Biochemist: The target is a surface-adhesin E family protein from an unclassified Sphingopyxis.

Target sequence: MNIIGALSASILLAAAGTASEGWRFVDTGSSNDGIVSAYYVDSYSVVRNGDTVRFRTTTIFNRTTADRDWDRSITTREGSCAAKASAILTNDYYNHGKLLEHNTDPGEVRTHSEGSMMHGAMSMVCGDEAYAGPVVADPVASANAEFAKLGG

Starting minibinder: MKRYRLSSEEPLSDEQVEQVKSFFKARSIDYDVFKFKKGFYDFYIEADNSQVFVDNLDDLKEILGDNYYVEPLR

Predicted starting complex, target first:
């Protein structure tokens, strides 16, 4: 019957219009000199195999500085949900949407303390806590809105 | 010059934050400080190489204890 075909066509159209990324707000940071940052996890990137989780984060800054020529990083991490520990697998660094560097040097495994931003991010991706907010279509625009709240 | 992020894995007191700032200032190392809710901090650092963290491990541990880490950045 064409109902299943119509649902499939609707699902296909919805999938074609669905964002491939599921960025969710985690936290902000601020400096005394007016630099602010916003942190997101990609809820659509989460791959879990037993206790092992792989996921992406992004950090967005309101501007560059003399010592940091990038305003966004996209980081792939892998870690343990039980331990709330993760290591960086890759970092992509951007300025105004232009890729500056793709780094594949793996980091060391770090255990994240309760209360830290990364512990909170892992609690969300591991399903121990709800995500702090809905999927945002444009995390840069979302970050700019957060910066405006902070005076940045 | 190379860049690093020092991240606290415990909340830091105001005294500890000022001691970390002084540690870098005494060594002519540029840094930016980011504060998160609940008193956690990231320090963004520019230095010639990572040896400053190795050579001064005892001083850093005196300030921060064992609950911090350093990662290289772009």
């Amino acid at each position: 019957m064409n109902i299943i075909g119509a649902l499939s066509a609707s699902i296909l159209l919805a999938a074609a219009g669905t964002a491939s990324e599921g960025w969710r707000f985690v936290d902000t940071g601020s400096s005394n000199d007016g630099i602010v940052s916003a942190y997101y996890v990609d809820s659509y990137s989460v791959v879990r195999n037993g206790d092992t989780v792989r996921f992406r984060t992004t950090t967005i800054f309101n501007r560059t500085t003399a010592d940091r020529d990038w305003d966004r990083s996209i980081t792939t991490r892998e870690g343990s949900c039980a331990a709330k520990a993760s290591a960086i697998l890759t970092n992509d660094y951007y300025n105004h949407g232009k890729l500056l560097e793709h780094n594949t040097d793996p980091g060391e495994v770090r255990t994240h303390s309760e209360g830290s931003m990364m512990h909170g991010a892992m609690s969300m991706v591991c399903g121990d806590e709800a995500y702090a907010g809905p999927v945002v279509a444009d995390p840069v625009a979302s970050a700019n809105a957060e910066f405006a709240k902070l005076g940045g | 010059m190379k860049r690093y992020r020092l991240s606290s894995e415990e909340p830091l007191s105001d005294e500890q934050v000022e001691q970390v700032k002084s540690f870098f200032k005494a060594r002519s190392i540029d840094y930016d400080v980011f504060k998160f809710k609940k008193g956690f901090y990231d320090f963004y650092i520019e230095a010639d190489n990572s040896q400053v963290f190795v050579d001064n491990l005892d001083d850093l541990k005196e300030i921060l204890g064992d609950n911090y880490y350093v990662e290289p950045l772009r």

Structural biologist: Every structure and every change in binding here is computed, not measured.

Biochemist: True or false: compared with the starting design, E46K changes predicted binding very little.

Structural biologist: False; predicted binding improves. The binder's Glu46, in its third strand, lies against the target's Asp67, pairing two negative charges. Lys46 only grazes that aspartate, so the benefit probably comes from removing the repulsion. The binder's Arg3 also gains a salt bridge to the target's Asp69. This variant becomes the reference, the design to beat.

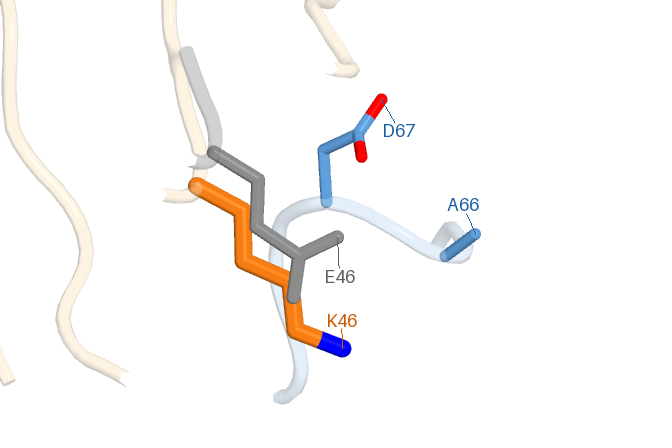
E46K beside the target's Ala66 and Asp67, with the old side chain gray, the new one orange and target residues blue. In every panel, a dashed line is a polar contact in that particular model; the text follows the consensus of the predictions, so the two can differ.

Biochemist: After the Y44R mutation, does predicted binding go down?

Structural biologist: Yes, a long way. In the same strand, the binder's Tyr44 rests on the target's Phe61, Arg68 and Trp70. Arginine keeps the Phe61 contact and hydrogen-bonds to the target's Tyr39, but loses Trp70 and brings positive charge near Arg68. This aromatic patch seems to prefer an uncharged ring, so Tyr44 stays.

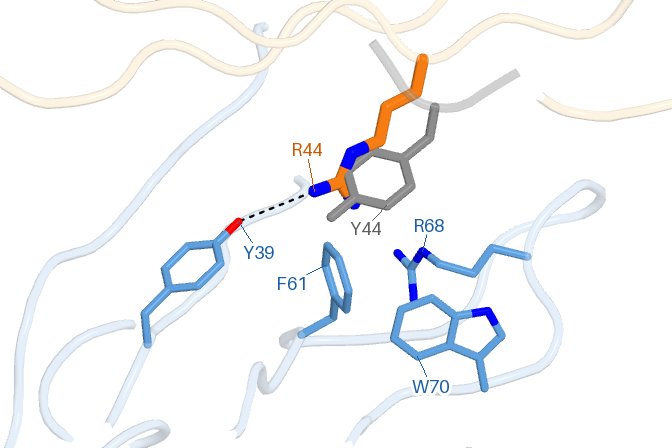
Y44R with the target's Tyr39, Phe61, Arg68 and Trp70.

Biochemist: Is the K37S variant expected to bind worse than the reference?

Structural biologist: No, better. The binder's Lys37, in the loop after the second strand, hardly reaches the target's Asp27, despite their opposite charges. Serine hydrogen-bonds to it, and the neighboring binder residue Phe36 now touches it too. A short, well-placed hydroxyl apparently does more than a long, flexible cation. K37S is carried forward.

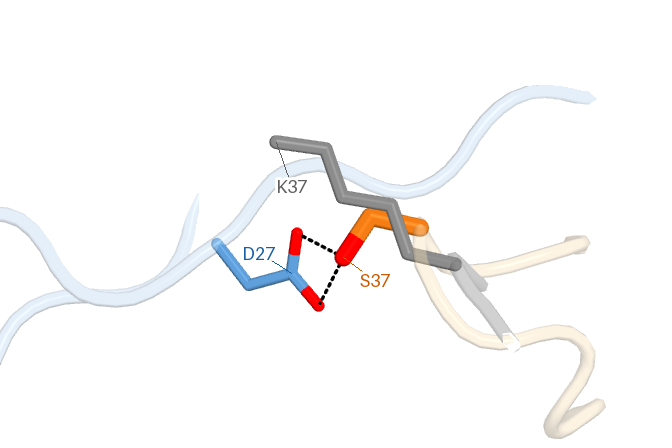
K37S beside the target's Asp27.

Biochemist: Does E9Q push the predicted affinity up or down?

Structural biologist: Up. Both Glu9 and Gln9, in a binder loop, hydrogen-bond with the target's Ser113, and glutamine also packs against it. A neutral amide may be cheaper to bury there than a carboxylate. Elsewhere, the binder's Tyr69 gains a hydrogen bond to the target's His112, and its Glu71 switches salt bridges from the target's Arg110 to Arg77. E9Q joins the reference.

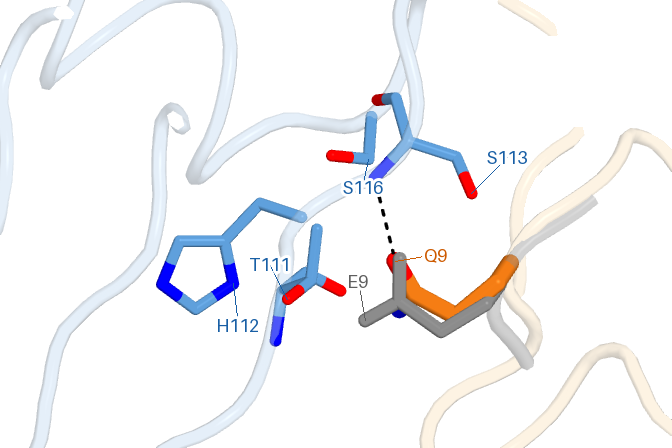
E9Q with the target's Thr111, His112, Ser113 and Ser116.

Biochemist: Does Y31I/Y44N/E71I/R74K give the target a stronger predicted partner?

Structural biologist: No, a much weaker one, with no reliably placed complex. The binder gives up the Tyr44 ring, the Glu71 charge and Arg74, which bridges to the target's Asp69 and Glu101 while lying on its Trp70, Tyr93 and Leu100. Tyr31 has little contact to lose. The blame cannot be assigned to one mutation, and none is kept.

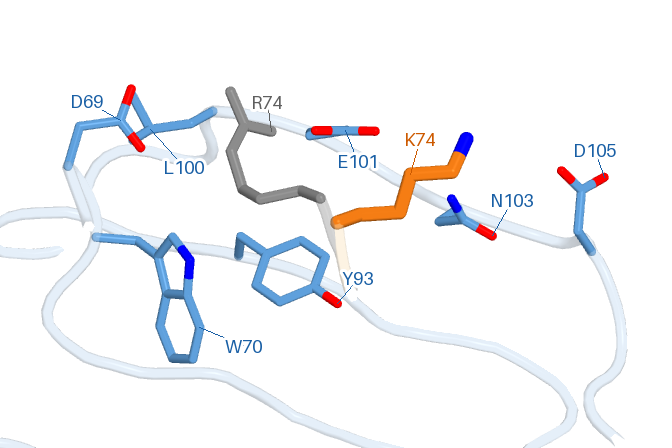
R74K with the target's Asp69, Trp70, Tyr93, Leu100 and Glu101.

Biochemist: Is R3Q a gain-of-affinity mutation in the predictions?

Structural biologist: No, predicted affinity is about unchanged. In the binder's first strand, Arg3 hydrogen-bonds to the backbone of the target's Asp67, bridges to Asp69 and leans on Trp70. Glutamine keeps everything but the salt bridge, which suggests that the charge is dispensable. The reference stands.

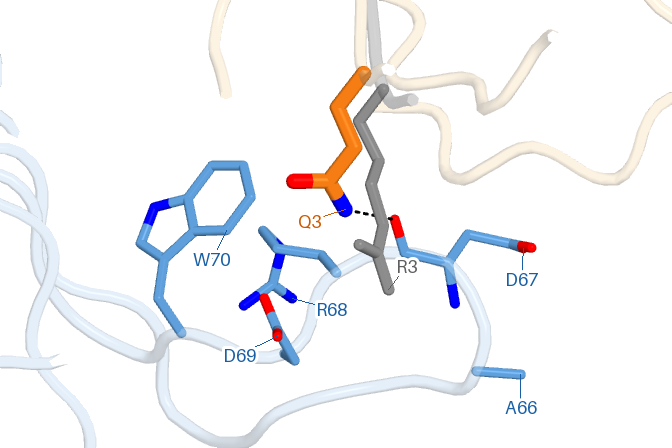
R3Q with the target's Asp67, Asp69 and Trp70.

Biochemist: True or false: K35E makes little difference to predicted binding.

Structural biologist: False; predicted binding deteriorates sharply, and the binder has no convincing placement. Its Lys35, in the second strand, makes a backbone-to-backbone hydrogen bond with the target's Ser30. Glutamate could do that too, so the contacts don't explain the loss. Perhaps added negative charge is unwelcome near a target stretch carrying Asp27 and Asp33. Lys35 stays.

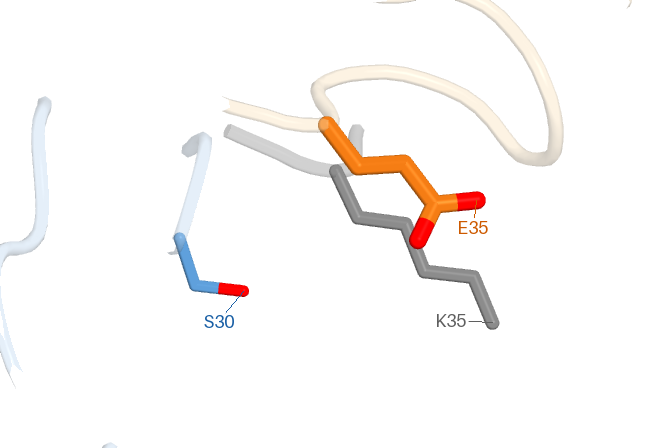
K35E beside the target's Ser30.

Biochemist: With R3N/Q9A/K46M/E71Y, does modelled binding drop?

Structural biologist: Yes, steeply. The binder's Asn3 still reaches the target's Asp67 backbone, but not Asp69 or Trp70. Its Ala9 holds the target's Ser113 by backbone alone, and Met46 offers Asp67 no complementary charge. Its Tyr71 packs on the target's Ile88 and Arg110 but cannot bridge to Arg77. Several polar losses may add up, and the variant is dropped.

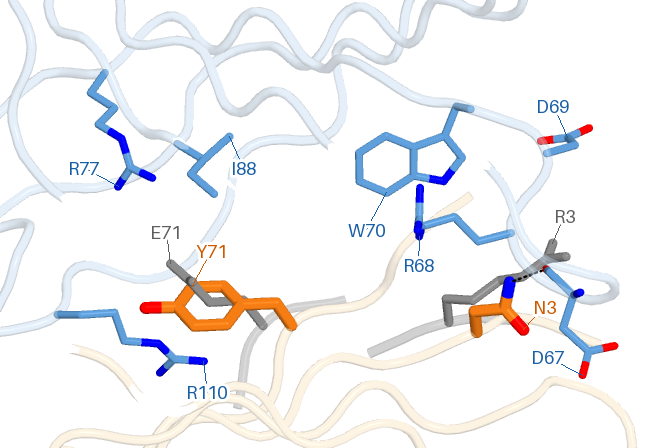
R3N and E71Y with the target's Asp67, Asp69, Trp70, Arg77, Ile88 and Arg110.

Biochemist: Is F34L predicted to bind worse than the reference?

Structural biologist: No, they're comparable. The binder's Phe34, in the second strand, covers the target's Gly29, Ile35, Val36, Ser37 and Phe61. Leucine touches less, but keeps Ile35 and Phe61 and adds Ser30. Hydrophobic contact seems to matter more here than aromaticity. With nothing gained, Phe34 remains.

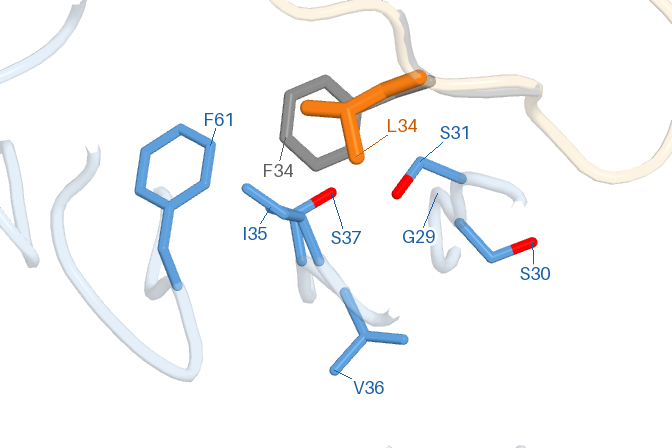
F34L with the target's Gly29, Ser30, Ile35, Val36, Ser37 and Phe61.

Biochemist: Which way does F40V move the computed affinity?

Structural biologist: Far down. The binder's Phe40, in the third strand, lies on the target's Gly115 and Ser116, which valine only brushes. The binder's Gln9 also loses its backbone hydrogen bond to the target's Ser113. Such small target residues probably leave a space that takes a large side chain to fill. Phe40 is retained.

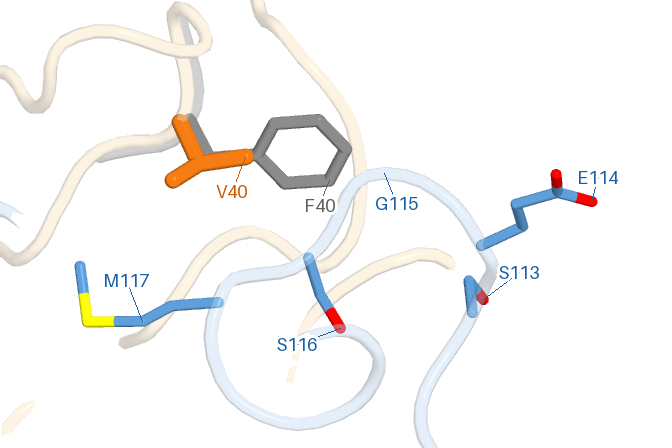
F40V with the target's Ser113, Gly115, Ser116 and Met117.

Biochemist: Would Q9H/F40Q/V70D/L73I be expected to make a stronger partner for the target?

Structural biologist: No, a far weaker one, with no trustworthy arrangement of the pair. It replaces the binder's Gln9 and Phe40, both on the target's loop around Ser113 and Gly115. It also changes the binder's Val70, whose backbone bonds to the target's Arg110, and Leu73, which touches the target's Trp70. Losing Phe40 is a plausible cause, given F40V, but isn't isolated. The reference holds.

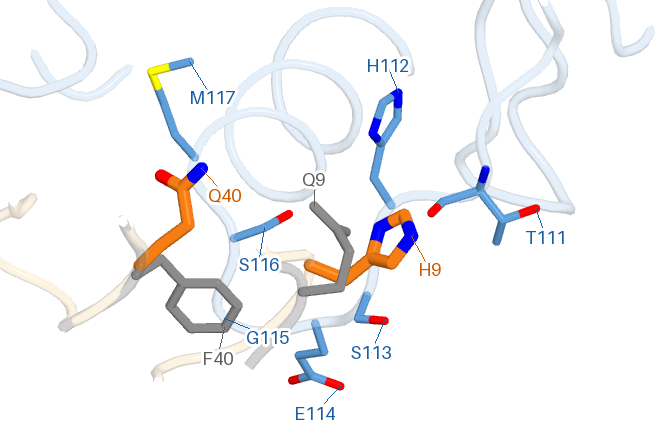
Q9H and F40Q along the target's Thr111 to Met117.

Biochemist: Does K35L/F36N/S37R/E71Y bring a predicted gain in affinity?

Structural biologist: No, a large reduction. The binder's Phe36 spreads over the target's Asp27, Thr28, Gly29, Tyr39 and Met117, and asparagine gives up nearly all of that. The binder's Leu35 keeps the backbone bond to the target's Ser30, while Tyr71 loses the bridge to the target's Arg77. Its Arg37 gains a salt bridge to the target's Asp27, evidently not enough to compensate. Nothing is carried forward.

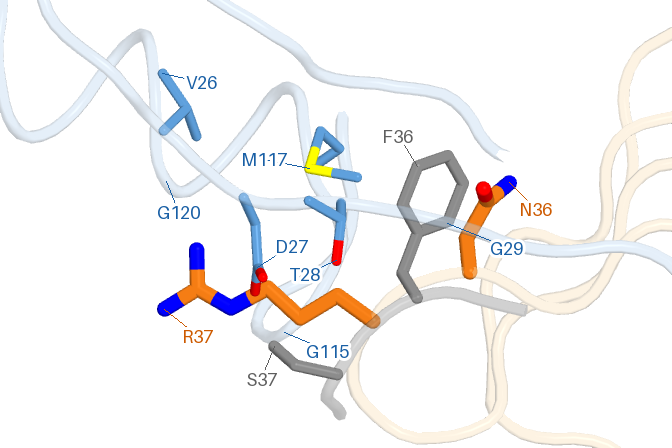
F36N and S37R with the target's Asp27, Thr28, Gly29 and Met117.

Biochemist: True or false: R3K leaves predicted binding much as it is.

Structural biologist: True. The binder's Lys3 keeps the hydrogen bond to the target's Asp67 backbone but loses Asp69 and Trp70, while its Lys46 gains a salt bridge to Asp67. As with R3Q, arginine looks replaceable here, though the reference keeps it.

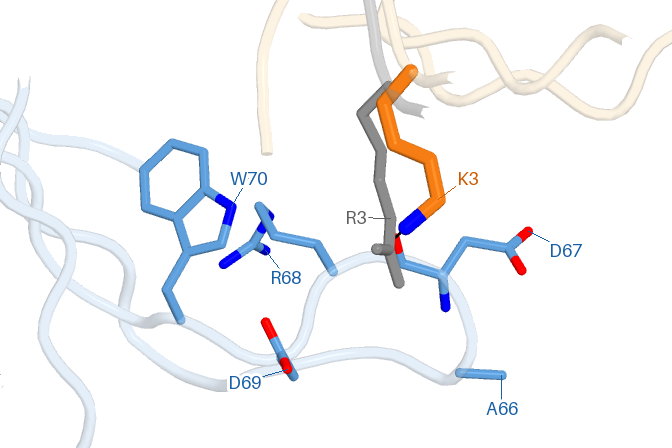
R3K with the target's Asp67, Asp69 and Trp70.

Biochemist: Does modelled binding fall after E71P?

Structural biologist: Yes, severely, and no dependable complex emerges. The binder's Glu71, in the fourth strand, bridges to the target's Arg77 and packs on Arg110. Proline removes the charge and the backbone amide hydrogen, and may distort the strand beside the binder's Val70. Either lost charge or altered shape could be responsible. Glu71 stays.

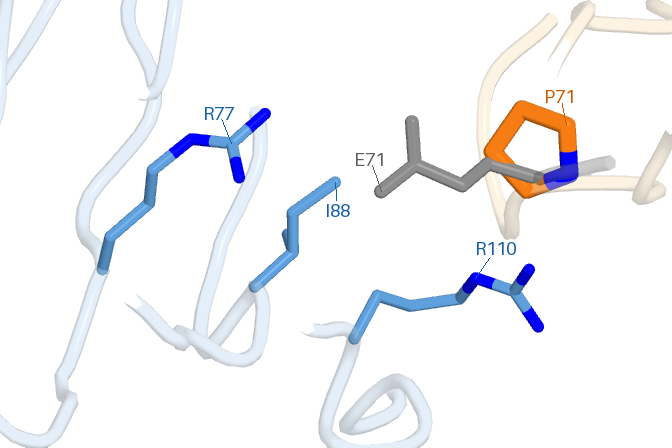
E71P with the target's Arg77, Ile88 and Arg110.

Biochemist: Is Q9E/F34L/S37K/K46L a worse binder than the reference in the predictions?

Structural biologist: Yes, worse. The binder's Glu9 keeps only its backbone bond to the target's Ser113, Lys37 loses the hydrogen bonds to the target's Asp27, and Leu46 scarcely meets the target's Asp67. F34L is neutral alone, so undoing the earlier gains is the likelier cause. The variant is set aside.

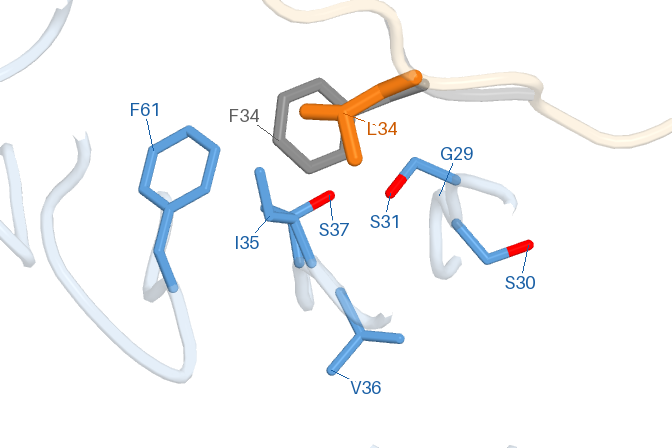
F34L with the target's Ser30, Ile35, Val36, Ser37 and Phe61.

Biochemist: Does F36E/K38R/E71D/L73I raise or lower the expected affinity?

Structural biologist: It lowers it. Of the surface that the binder's Phe36 covers, glutamate keeps only the target's Met117. The binder's Arg38 eases off the target's Gly115, and its Ile73 leaves the target's Trp70. Its Asp71 bridges to the target's Arg110 instead of Arg77. Thinner packing probably costs binding, though no single mutation can be blamed. The reference is unchanged.

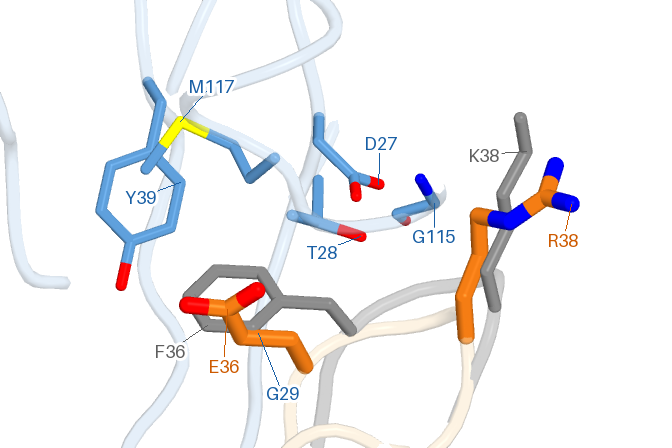
F36E and K38R with the target's Asp27, Thr28, Gly29, Tyr39, Gly115 and Met117.

Biochemist: Does R3Q/D32T/V33A/P72K offer the target a stronger predicted partner?

Structural biologist: Yes, a stronger one. The binder's Asp32, in the second strand, sits near the target's Asp33 and Asp67. Threonine removes that repulsion, hydrogen-bonds to Asp67 and packs on the target's Ile35. The binder's Ala33 gains a backbone bond to the target's Ser31, its Gln3 bonds to the target's Asp69 and Trp70, and its Lys72 just skims the target's Ile88. Relieving like charges echoes E46K, but the credit belongs to the set, which becomes the reference.

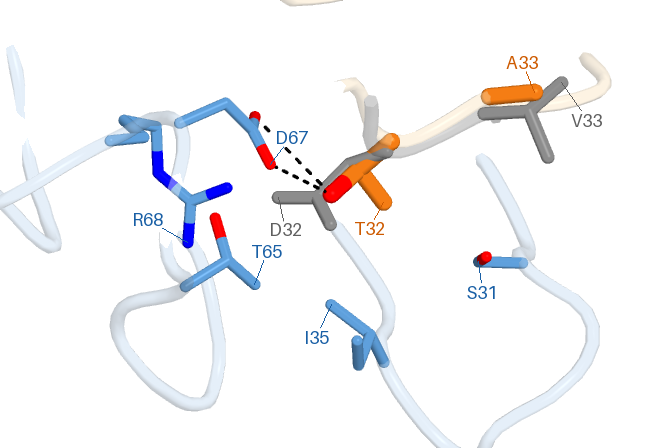
D32T and V33A with the target's Ser31, Ile35, Thr65 and Asp67.

Biochemist: Is F36Y predicted to be a gain-of-affinity mutation?

Structural biologist: No, it comes out about level. In this reference, the binder's Phe36 touches the target's Asp27, Tyr39 and Met117. Tyrosine trades Tyr39 for the target's Thr28 and Gly29, and forms no new hydrogen bond. Either ring seems to serve, and Phe36 stays.

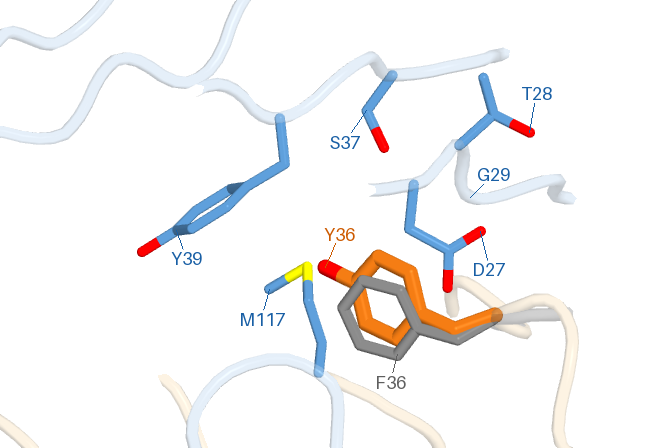
F36Y with the target's Asp27, Thr28, Gly29, Tyr39 and Met117.

Biochemist: Which design is best overall?

Structural biologist: The one carrying R3Q/E9Q/D32T/V33A/K37S/E46K/P72K. It is predicted to bind far better than the start, with a confidently modelled interface.

Its sequence: MKQYRLSSQEPLSDEQVEQVKSFFKARSIDYTAFKFSKGFYDFYIKADNSQVFVDNLDDLKEILGDNYYVEKLR

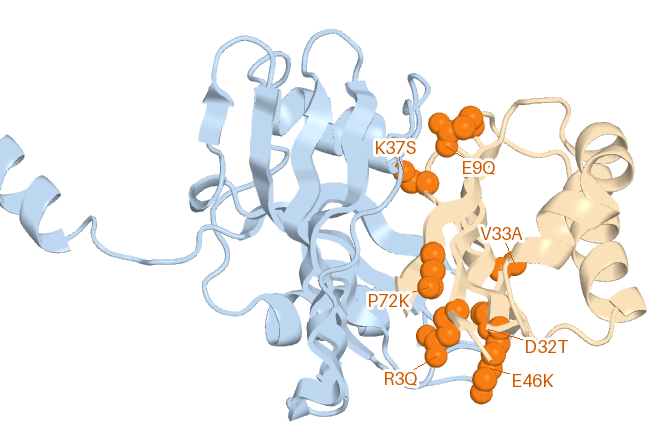
The final complex, with the target pale blue, the binder pale orange and side chains that differ from the start as orange spheres.

Biochemist: So what does this target want from a binder?

Structural biologist: The predictions favor large hydrophobic side chains at the center. On the binder, that means Phe40 over the target's Gly115 and Ser116, and Tyr44 against its Phe61 and Trp70. Binder position 36 takes phenylalanine or tyrosine, and position 34 phenylalanine or leucine.

Around these, they favor neutral hydrogen-bonding groups: the binder's Gln9 at the target's Ser113, Ser37 at the target's Asp27 and, with less direct evidence, Thr32 at the target's Asp67. Lysine suits binder position 46, also facing Asp67, while position 3 accepts arginine, lysine or glutamine. The best design also retains the backbone bonds from its Lys35 and Val70, and the salt bridges from its Glu71 to the target's Arg77 and its Arg74 to the target's Asp69 and Glu101, though their separate worth is uncertain.

The predictions argue against acidic side chains facing the target's Asp67 and, on the binder, against glutamate at 35, a small residue at 40, arginine at 44 and proline at 71.